# Side-chain requirements of a minibinder against a HIT domain-containing protein

A site that mixes small hydrophobic side chains, exposed backbone and scattered charges poses a difficult chemical problem: a binder must cover the nonpolar surface while replacing the hydrogen bonds that polar groups give up when water is displaced. The site considered here, formed by helices, strands and loops, belongs to a HIT domain-containing protein from Planctomycetota.

Target sequence: MAEADCPLCQAIAAGYAADTLVWEFPHSLAILGPWQYYHGYCVLISKTHARELNRLPAKVRRDYLEEMSVLADAVESAFAPRKLNIESLGNVVPHLHWHLFPRYETDADHLKAVWLALDAAERDPARKTALQTGLTPREVTIARLQAALRERIGS

Starting three-helix minibinder: VDKEEYLRALEQLARMLEKYFGDSPSAREMIEEIREFREAAKNGASEEEFREFYLKVVNFLLAMKV

Backbone model:
């Protein structure tokens, strides 16, 4: 997929609004994801148009990986999940991004990949709505993540 | 980004949704929303309205296993 046709490149250029943008790192953008049943689910989008980690210049790759680790620390600090599922896919949109899915023992399916539940919900509108709807307003979740990030990135 | 660039980007997103997620009921609904937005925009939509709708569609795409 050429950069001019890439939806993530175009989204970065358009700029995310305050109801979605969590943090702008030097090499990535953290946004709040749509599946907030997984409380604090984020997507980290590379600012560099590249399909694979190994294709990034070495310094950019190291900084991008560190930014992912910093976001993961903030999610852990803010929400104390049982586990983070950090996923690098890109089969449909081959522009580097990570899904950071927090997993909680209150989710009966927390031992399975989230996509099993998300795929099953595709033909069940009530279930799909439940997976999209978190118990916490998006702005509160974003503010908690931003506070955790400020503490870790600080002066 | 100008309005014509958003219109081209939305058309590409609709084609991607149909190509990769054509069997998904929610993707078909989003494709219809894109068509409705494009039609309504003929009556005058601001660049901010285009941007907000475009980002809604991209966020929907990211919610699919991409």
């Amino acid at each position: 997929m050429a950069e001019a046709d890439c939806p993530l490149c175009q989204a970065i250029a358009a700029g995310y609004a305050a109801d979605t943008l969590v943090w702008e790192f030097p090499h990535s953008l953290a946004i709040l994801g749509p599946w907030q049943y997984y409380h604090g689910y984020c997507v980290l989008i590379s600012k560099t148009h590249a399909r694979e980690l190994n294709r990034l210049p070495a310094k950019v790759r190291r900084d991008y990986l560190e930014e992912m680790s910093v976001l993961a620390d903030a999610v852990e600090s803010a929400f104390a999940p049982r586990k983070l599922n950090i996923e690098s896919l890109g089969n449909v949109v081959p522009h580097l991004h990570w899904h950071l899915f927090p997993r909680y023992e209150t989710d009966a399916d927390h031992l399975k990949a989230v996509w099993l539940a998300l795929d099953a919900a595709e033909r069940d509108p009530a279930r799909k709505t439940a997976l999209q709807t978190g118990l916490t307003p998006r702005e509160v979740t974003i503010a908690r993540l931003q506070a955790a990030l400020r503490e870790r990135i600080g002066s | 980004v100008d309005k014509e660039e958003y219109l081209r980007a939305l058309e590409q997103l609709a084609r991607m949704l149909e190509k990769y997620f054509g069997d998904s009921p929610s993707a078909r609904e989003m494709i219809e929303e894109i068509r409705e937005f494009r039609e309504a925009a003929k009556n005058g939509a601001s660049e901010e309205e285009f941007r907000e709708f475009y980002l809604k569609v991209v966020n929907f795409l990211l919610a699919m296993k991409v």

All structures here are modeled, and the changes in binding estimated from them have not been tested by experiment.

Initially, binder helices 1 and 3 lie against the target's N-terminal region, around Asp5 to Tyr16. Helix 2 reaches target Glu122, and the binder's C-terminal tail meets the target loop from Gly90 to Val93. Each mutant is made from, and compared with, the best design so far, called the reference.

## 1. S24V and K65P

Together, S24V and K65P leave predicted affinity essentially unchanged, so the starting design remains the reference. Binder Val24 replaces the serine's hydrogen bond to target Glu122 with simple packing, while Pro65 keeps the lysine's contact with target Trp115. A backbone hydrogen bond from binder Asp23 to target Arg123 also disappears, suggesting that these polar contacts are dispensable.

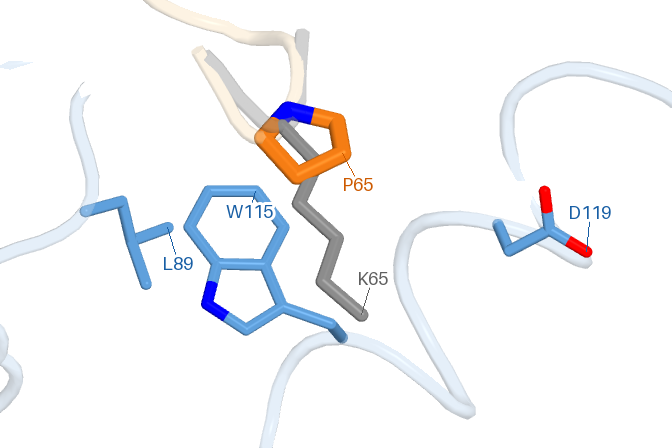
K65P beside target Leu89, Trp115 and Asp119, with the old side chain in gray, the new one in orange and target residues in blue. In every panel, a dashed line is a polar contact in that particular model; some don't hold up in repeat predictions, and the text doesn't count them.

## 2. Q12N and A63S

With Q12N and A63S, predicted affinity increases, and both edits enter the reference. In binder helix 1, the shorter amide of Asn12 still hydrogen-bonds to target Asp5. In helix 3, Ser63 rests against target Pro34 and Trp35 and keeps its backbone hydrogen bond to the latter, just as alanine did. Binder Asp23 loses its bond to target Arg123. These contacts do not explain the gain, and neither edit can be credited alone.

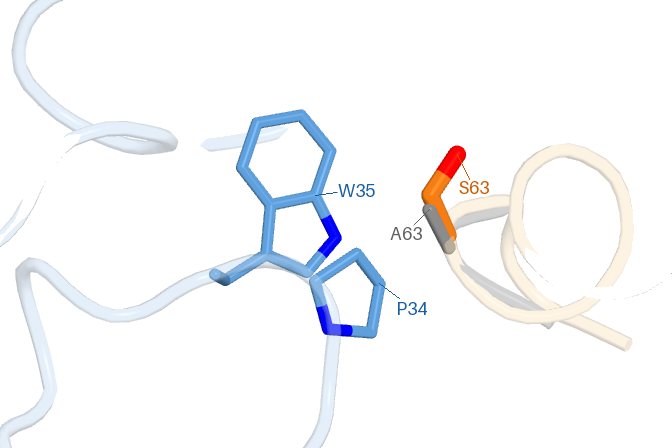
A63S beside target Pro34 and Trp35.

## 3. Y54A and K65P

Combining Y54A with K65P is predicted to weaken binding, and the mutant is set aside. Binder Tyr54, in helix 3, covers target Gln10 and Ala11 and hydrogen-bonds to Gln10 and the Pro7 backbone. Alanine only grazes Gln10, and several helix 1 contacts rearrange. Because Pro65 still meets target Trp115 and was tolerated in mutant 1, the missing tyrosine is the likelier cause.

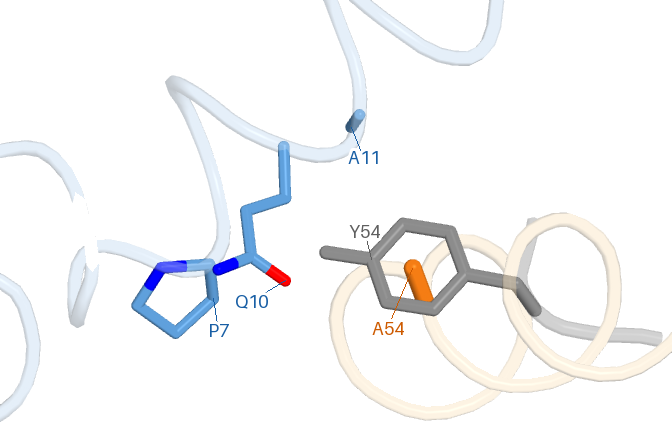
Y54A with target Pro7, Gln10 and Ala11.

## 4. Y6F and M16L

Y6F and M16L, both in helix 1, sharply decrease predicted affinity and are not kept. Lacking the hydroxyl, binder Phe6 leaves target Ala14 and only brushes Gln10. Binder Leu16 contacts target Val92, whereas methionine reached Met1 and Pro7. Binder Val66 also loses its backbone hydrogen bonds to target Val92 and Val93, so these apparently conservative edits may shift how the whole binder sits.

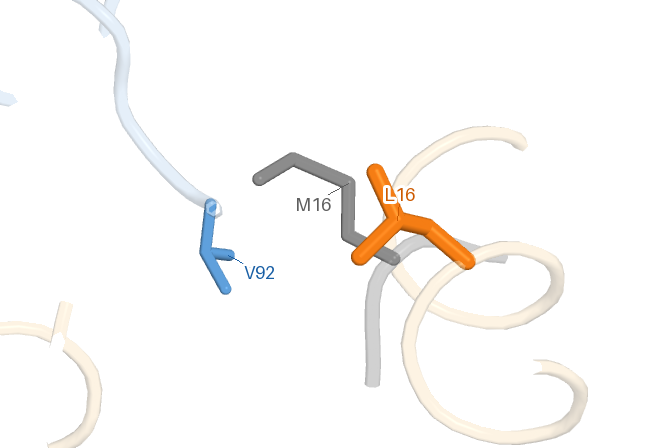
M16L near target Val92, with the old binder superposed on the new pose.

## 5. V1P and E52T

V1P and E52T are predicted to strengthen binding, and this mutant becomes the reference. At the binder's N-terminus, valine touched only target Ala13, whereas proline spans Ala13 and Ala14. Its compact ring plausibly suits these small methyl side chains. Binder position 52, in helix 3, has no persistent target contact before or after, although an indirect contribution cannot be excluded.

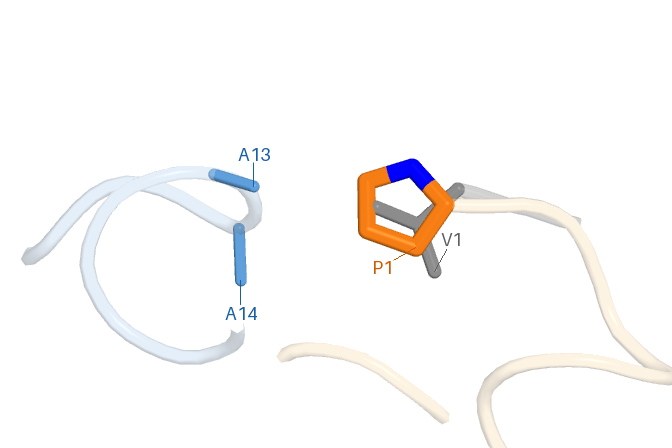
V1P with target Ala13 and Ala14.

## 6. P1I and S63L

After P1I and S63L, predicted affinity falls steeply, and the reference stands. Binder Ile1 retains target Ala13 and Ala14 and adds Gln10. Binder Leu63 stays against target Pro34 and Trp35 but loses the backbone hydrogen bond to Trp35, while binder Val66 loses its bonds to target Asn91 and Val92. The bulkier leucine may displace the tail, at a cost that a new salt bridge from binder Lys65 to target Asp119 does not repay.

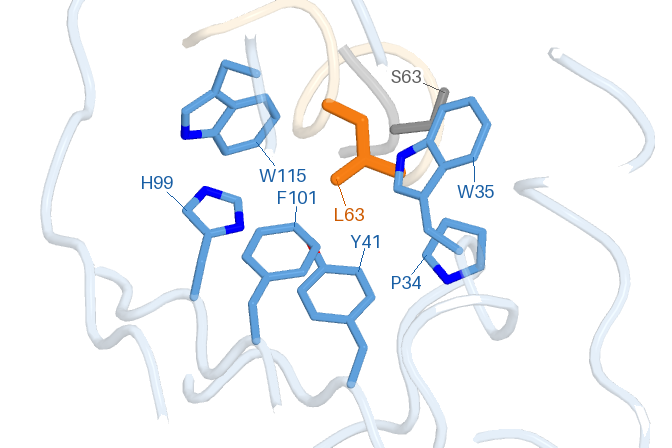
S63L among target Pro34, Trp35, Tyr41, His99, Phe101 and Trp115.

## 7. Y20H and K65R

Y20H with K65R makes no appreciable difference to predicted affinity, and neither edit is adopted. Binder His20, in helix 1, lies against target Val92 as tyrosine did. Binder Arg65 keeps target Trp115, gives up Leu89 and forms a salt bridge with Asp119. Such charge pairs often yield little, because both partners are already well solvated by water.

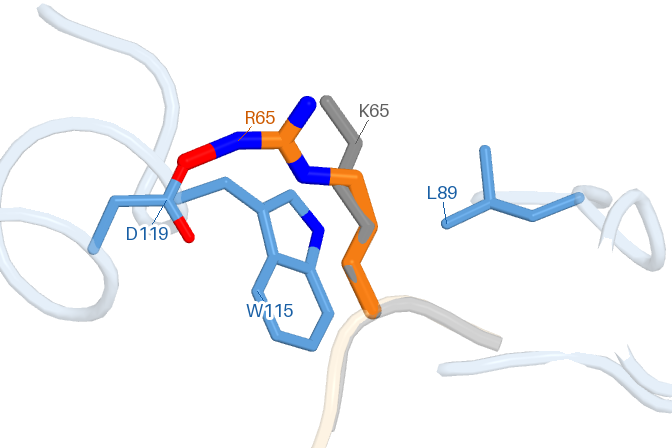
K65R with target Leu89, Trp115 and Asp119.

## 8. Y6I and Y20A

The pair Y6I and Y20A is predicted to weaken binding greatly and is discarded. Binder Ala20 still reaches target Val92, but Ile6 has no stable contact in place of the tyrosine's with target Ala14. Binder Pro1 also leaves target Ala13 and Ala14, and binder Tyr54 loses its bond to the target Pro7 backbone. Tyr6 may help position these binder residues, though the smaller side chain at position 20 could also contribute.

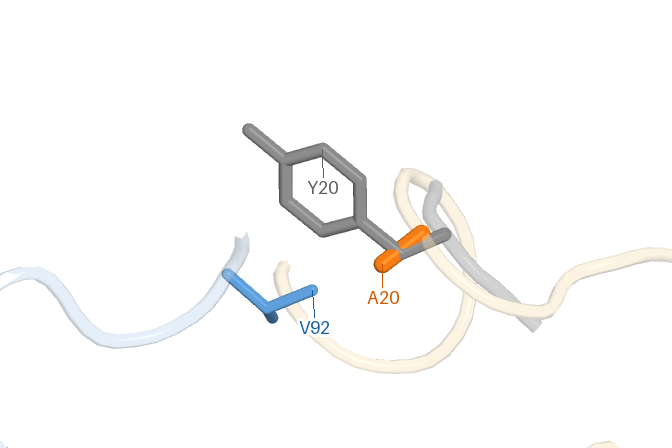
Y20A beside target Val92.

## 9. N12H and R51I

N12H and R51I decrease predicted affinity, leaving the reference in place. Binder His12 remains engaged with target Asp5, now through packing and a hydrogen bond to its backbone. In helix 3, binder Arg51 lay across target Ala14 and bonded to the Gly15 backbone; isoleucine has no side-chain donor and scarcely reaches Ala14. Binder Pro1 and Tyr6 also lose their contacts here, suggesting that this end of the interface loosens.

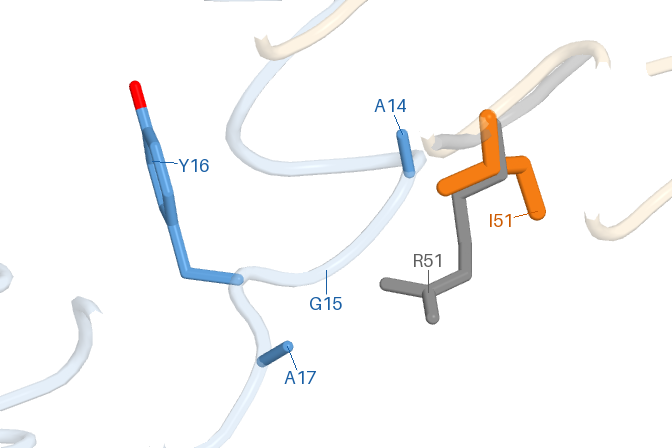
R51I with target Ala14, Gly15, Tyr16 and Ala17.

## 10. R8H and L55V

Introducing R8H and L55V causes a large decrease in predicted affinity, and both are dropped. In binder helix 1, the shorter, mostly neutral His8 fails to maintain the arginine's salt bridge with target Asp5. In helix 3, Val55 keeps target Tyr16 but no longer reaches Ala11, and binder Pro1 loses target Ala14. Lost charge pairing and reduced packing could each account for the result.

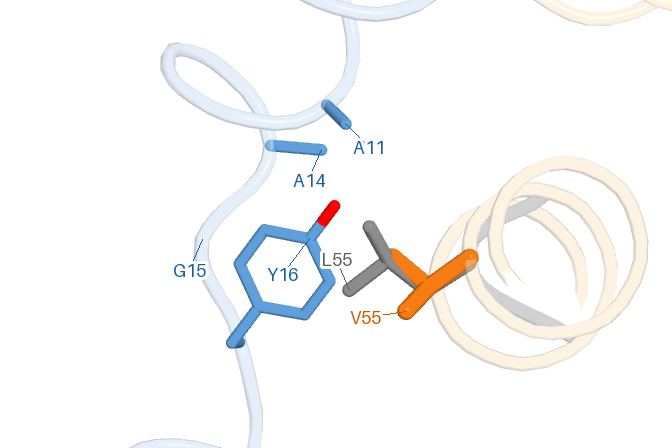
L55V with target Ala11, Ala14, Gly15 and Tyr16.

## 11. Y54A and N59D

When Y54A is paired with N59D, predicted binding weakens severely, so the reference is retained. Binder Ala54 again forfeits the tyrosine's hydrogen bonds and packing, and binder Pro1 and Tyr6 slip off target Ala14. Binder Asp59, like the asparagine, only skims the target near Pro34. The penalty exceeds that of mutant 3, perhaps because of the added charge, but the reference also differs.

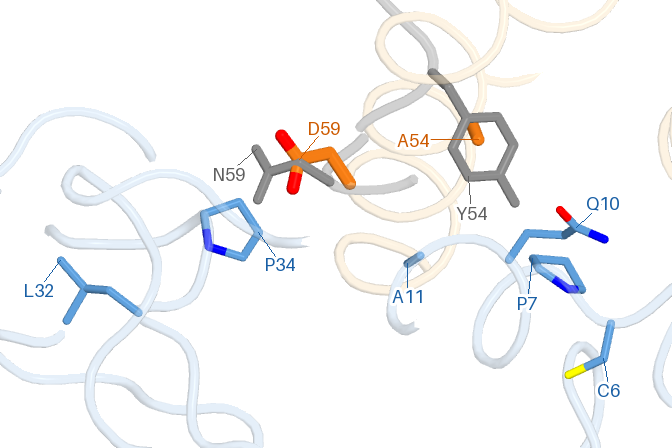
Y54A and N59D with target Cys6, Pro7, Gln10, Ala11, Leu32 and Pro34.

## 12. V58F and K65M

V58F and K65M lower predicted affinity and are not carried forward. In binder helix 3, Phe58 extends the valine's contact with target Ala11 to Pro7, Leu8 and Tyr16. Binder Met65 leaves target Leu89 and Trp115 for Leu8, Val92, Val93 and His97. Meanwhile, binder Tyr54 loses its hydrogen bond to target Gln10, and binder Arg51 and Leu55 lose packing against target Ala14 and Ala11, respectively. The new hydrophobic contacts seem to displace more useful ones.

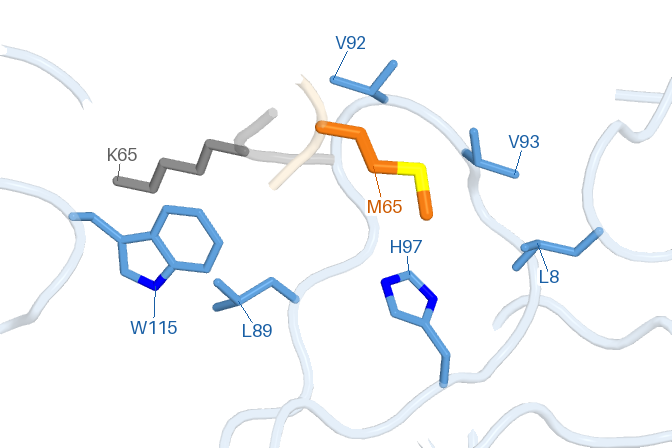
K65M among target Leu8, Leu89, Val92, Val93, His97 and Trp115.

## 13. F21L and K65T

With F21L and K65T, predicted affinity decreases, and the reference is unchanged. Binder Leu21, in helix 1, loses the phenylalanine's contact with target Val92. Binder Thr65 touches that valine instead of target Leu89 and Trp115, and binder Val66 loses its backbone bonds to target Val92 and Val93. Either original side chain may help hold the tail against this loop.

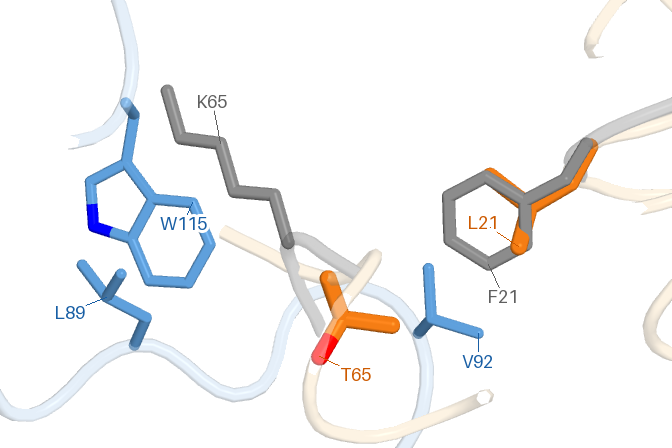
K65T and F21L with target Leu89, Val92 and Trp115.

## 14. Y6H and L55Y

Y6H and L55Y are predicted to weaken binding substantially, and neither is kept. Binder Tyr55 lies along target Gly15 to Ala17 and hydrogen-bonds to the Gly15 and Tyr16 backbone, but it abandons Ala11. Binder His6 finds no lasting partner, Pro1 disengages, and Arg51 loses its bond to target Gly15. The new hydrogen bonds apparently cannot make up for the disturbed cluster around them.

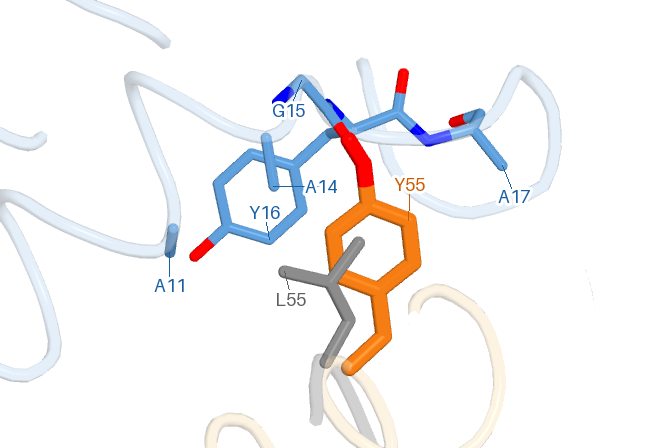
L55Y with target Ala11, Ala14, Gly15, Tyr16 and Ala17.

## 15. L62I and V66T

The mutant carrying L62I and V66T has lower predicted affinity and is set aside. Binder Ile62, in helix 3, keeps target Leu8 and adds Val43. The terminal Thr66 preserves backbone bonds to target Gly90 and Asn91 but loses those to Val92 and Val93, along with packing against Val93. Threonine resembles valine in shape, so its hydroxyl may be what suits this nonpolar spot poorly, although contacts elsewhere also shift.

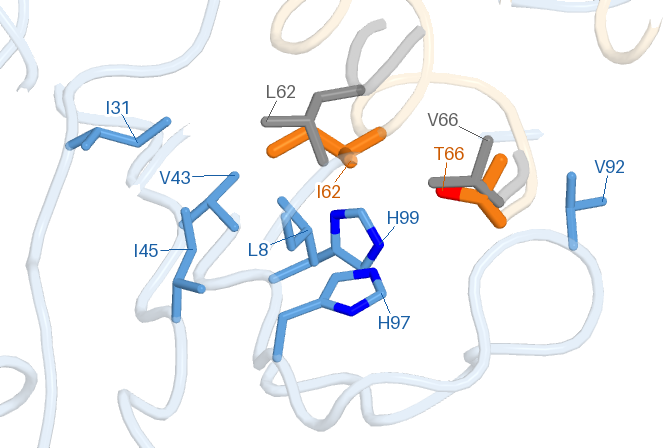
V66T and L62I with target Leu8, Ile31, Val43, Ile45, Val92, His97 and His99.

## 16. P25V and N59Y

Following P25V and N59Y, predicted affinity stays about level, and the reference holds. Binder position 25, in helix 2, remains at the fringe of target Glu122. Binder Tyr59 turns a marginal contact into a broad one, covering target Thr20 and Ile31 to Pro34 and hydrogen-bonding to Arg138 and the Leu32 and Gly33 backbone. The contacts do not explain why this brings no benefit.

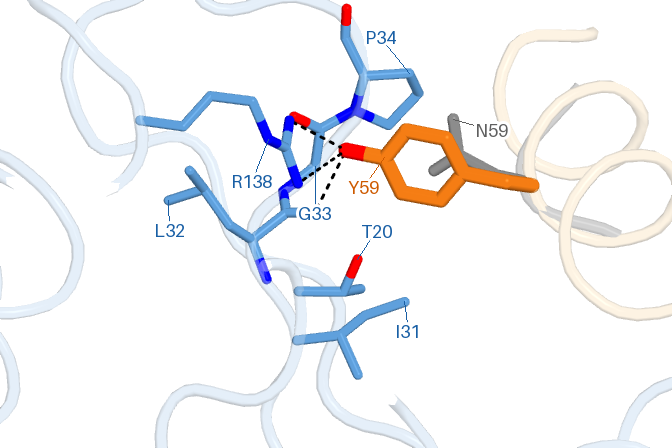
N59Y with target Thr20, Ile31, Leu32, Gly33, Pro34 and Arg138.

## 17. Y54E and L55A

Y54E and L55A produce a steep drop in predicted affinity and are discarded. The binder cannot be placed reliably on the target, so no new contacts can be described. In the reference, binder Tyr54 and Leu55 together cover target Gln10, Ala11 and Tyr16. Substituting a carboxylate and a methyl group probably removes a central anchor.

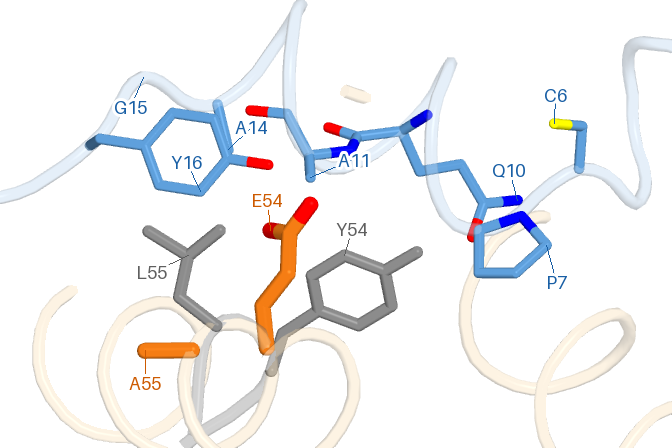
Y54E and L55A with target Cys6, Pro7, Gln10, Ala11, Ala14, Gly15 and Tyr16.

## 18. F21I and L55N

F21I together with L55N is predicted to weaken binding sharply, and the reference remains. Binder Ile21, like leucine earlier, fails to hold target Val92. Binder Asn55 keeps target Tyr16 and bonds to the Gly15 backbone but loses Ala11, while binder Arg51 loses both target Ala14 and Gly15. The amide may compete with the arginine while covering less nonpolar surface. Binder Val66 also exchanges its bond to target Gly90 for bonds to His97 and His99.

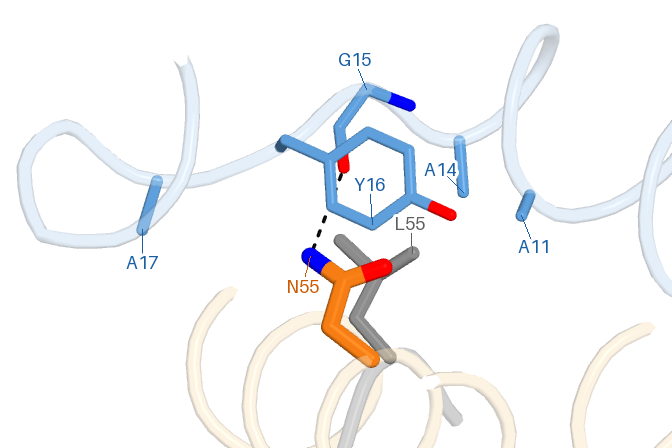
L55N with target Ala11, Ala14, Gly15, Tyr16 and Ala17.

## 19. R51K and L55I

R51K and L55I decrease predicted affinity and are not adopted. Binder Lys51 contacts target Ala14 and Gly15 but hydrogen-bonds to the backbone of Ala14, where arginine bonded to Gly15. Binder Ile55 preserves the leucine's contacts with target Ala11 and Tyr16. The shifted bond or the altered branching may matter, but such similar contacts leave the cause uncertain.

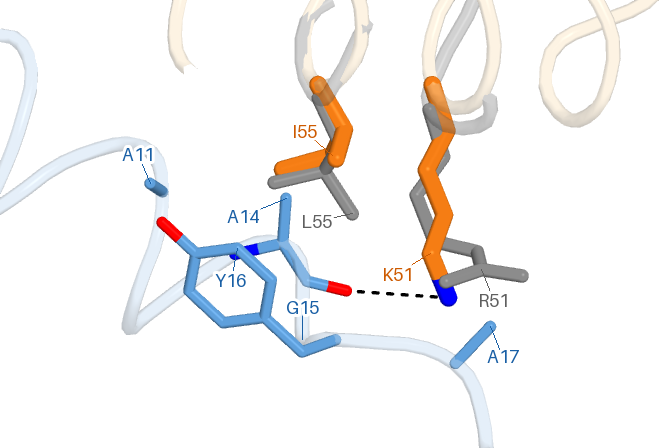
L55I and R51K with target Ala11, Ala14, Gly15, Tyr16 and Ala17.

## What the target asks of a binder

The best design overall is mutant 5, which carries V1P, Q12N, E52T and A63S. Its interface is modeled with confidence, and its predicted affinity is far higher than that of the starting design.

Final sequence: PDKEEYLRALENLARMLEKYFGDSPSAREMIEEIREFREAAKNGASEEEFRTFYLKVVNFLLSMKV

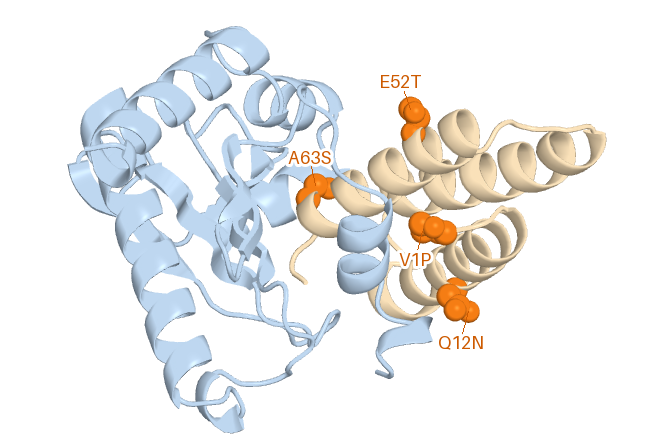
The final complex, with the target in pale blue, the binder in pale orange and side chains that differ from the start as orange spheres.

Because the edits came in pairs, preferences at single positions are inferences. The predictions favor a binder anchored on the target's N-terminal helix and the following loop. Binder Tyr54 supplies a ring and hydrogen bonds around target Pro7 to Ala11, binder Leu55 bridges target Ala11 and Tyr16, and binder Arg51 reaches the target Gly15 backbone. Around them, the favored binder has Pro1 and Tyr6 against target Ala14, Arg8 and a small amide at position 12 facing target Asp5, and a flexible Met16 against target Met1 and Pro7.

The predictions also favor keeping the binder's tail paired with the backbone of target Gly90 to Val93. This goes with a nonpolar Val66, an aromatic Phe21 and a small residue at position 63 on the binder. Binder position 65 appears to accept lysine, arginine or proline, all of which retain target Trp115, and positions 20, 24, 25 and 59 tolerate some variation.

The modeled outcomes argue against truncating binder Tyr54, replacing Tyr6 or Leu55 even conservatively, and adding bulk at positions 58 or 63. Extra contacts alone do not raise predicted affinity here, and mutants that gain them while disturbing either anchor generally fare worse.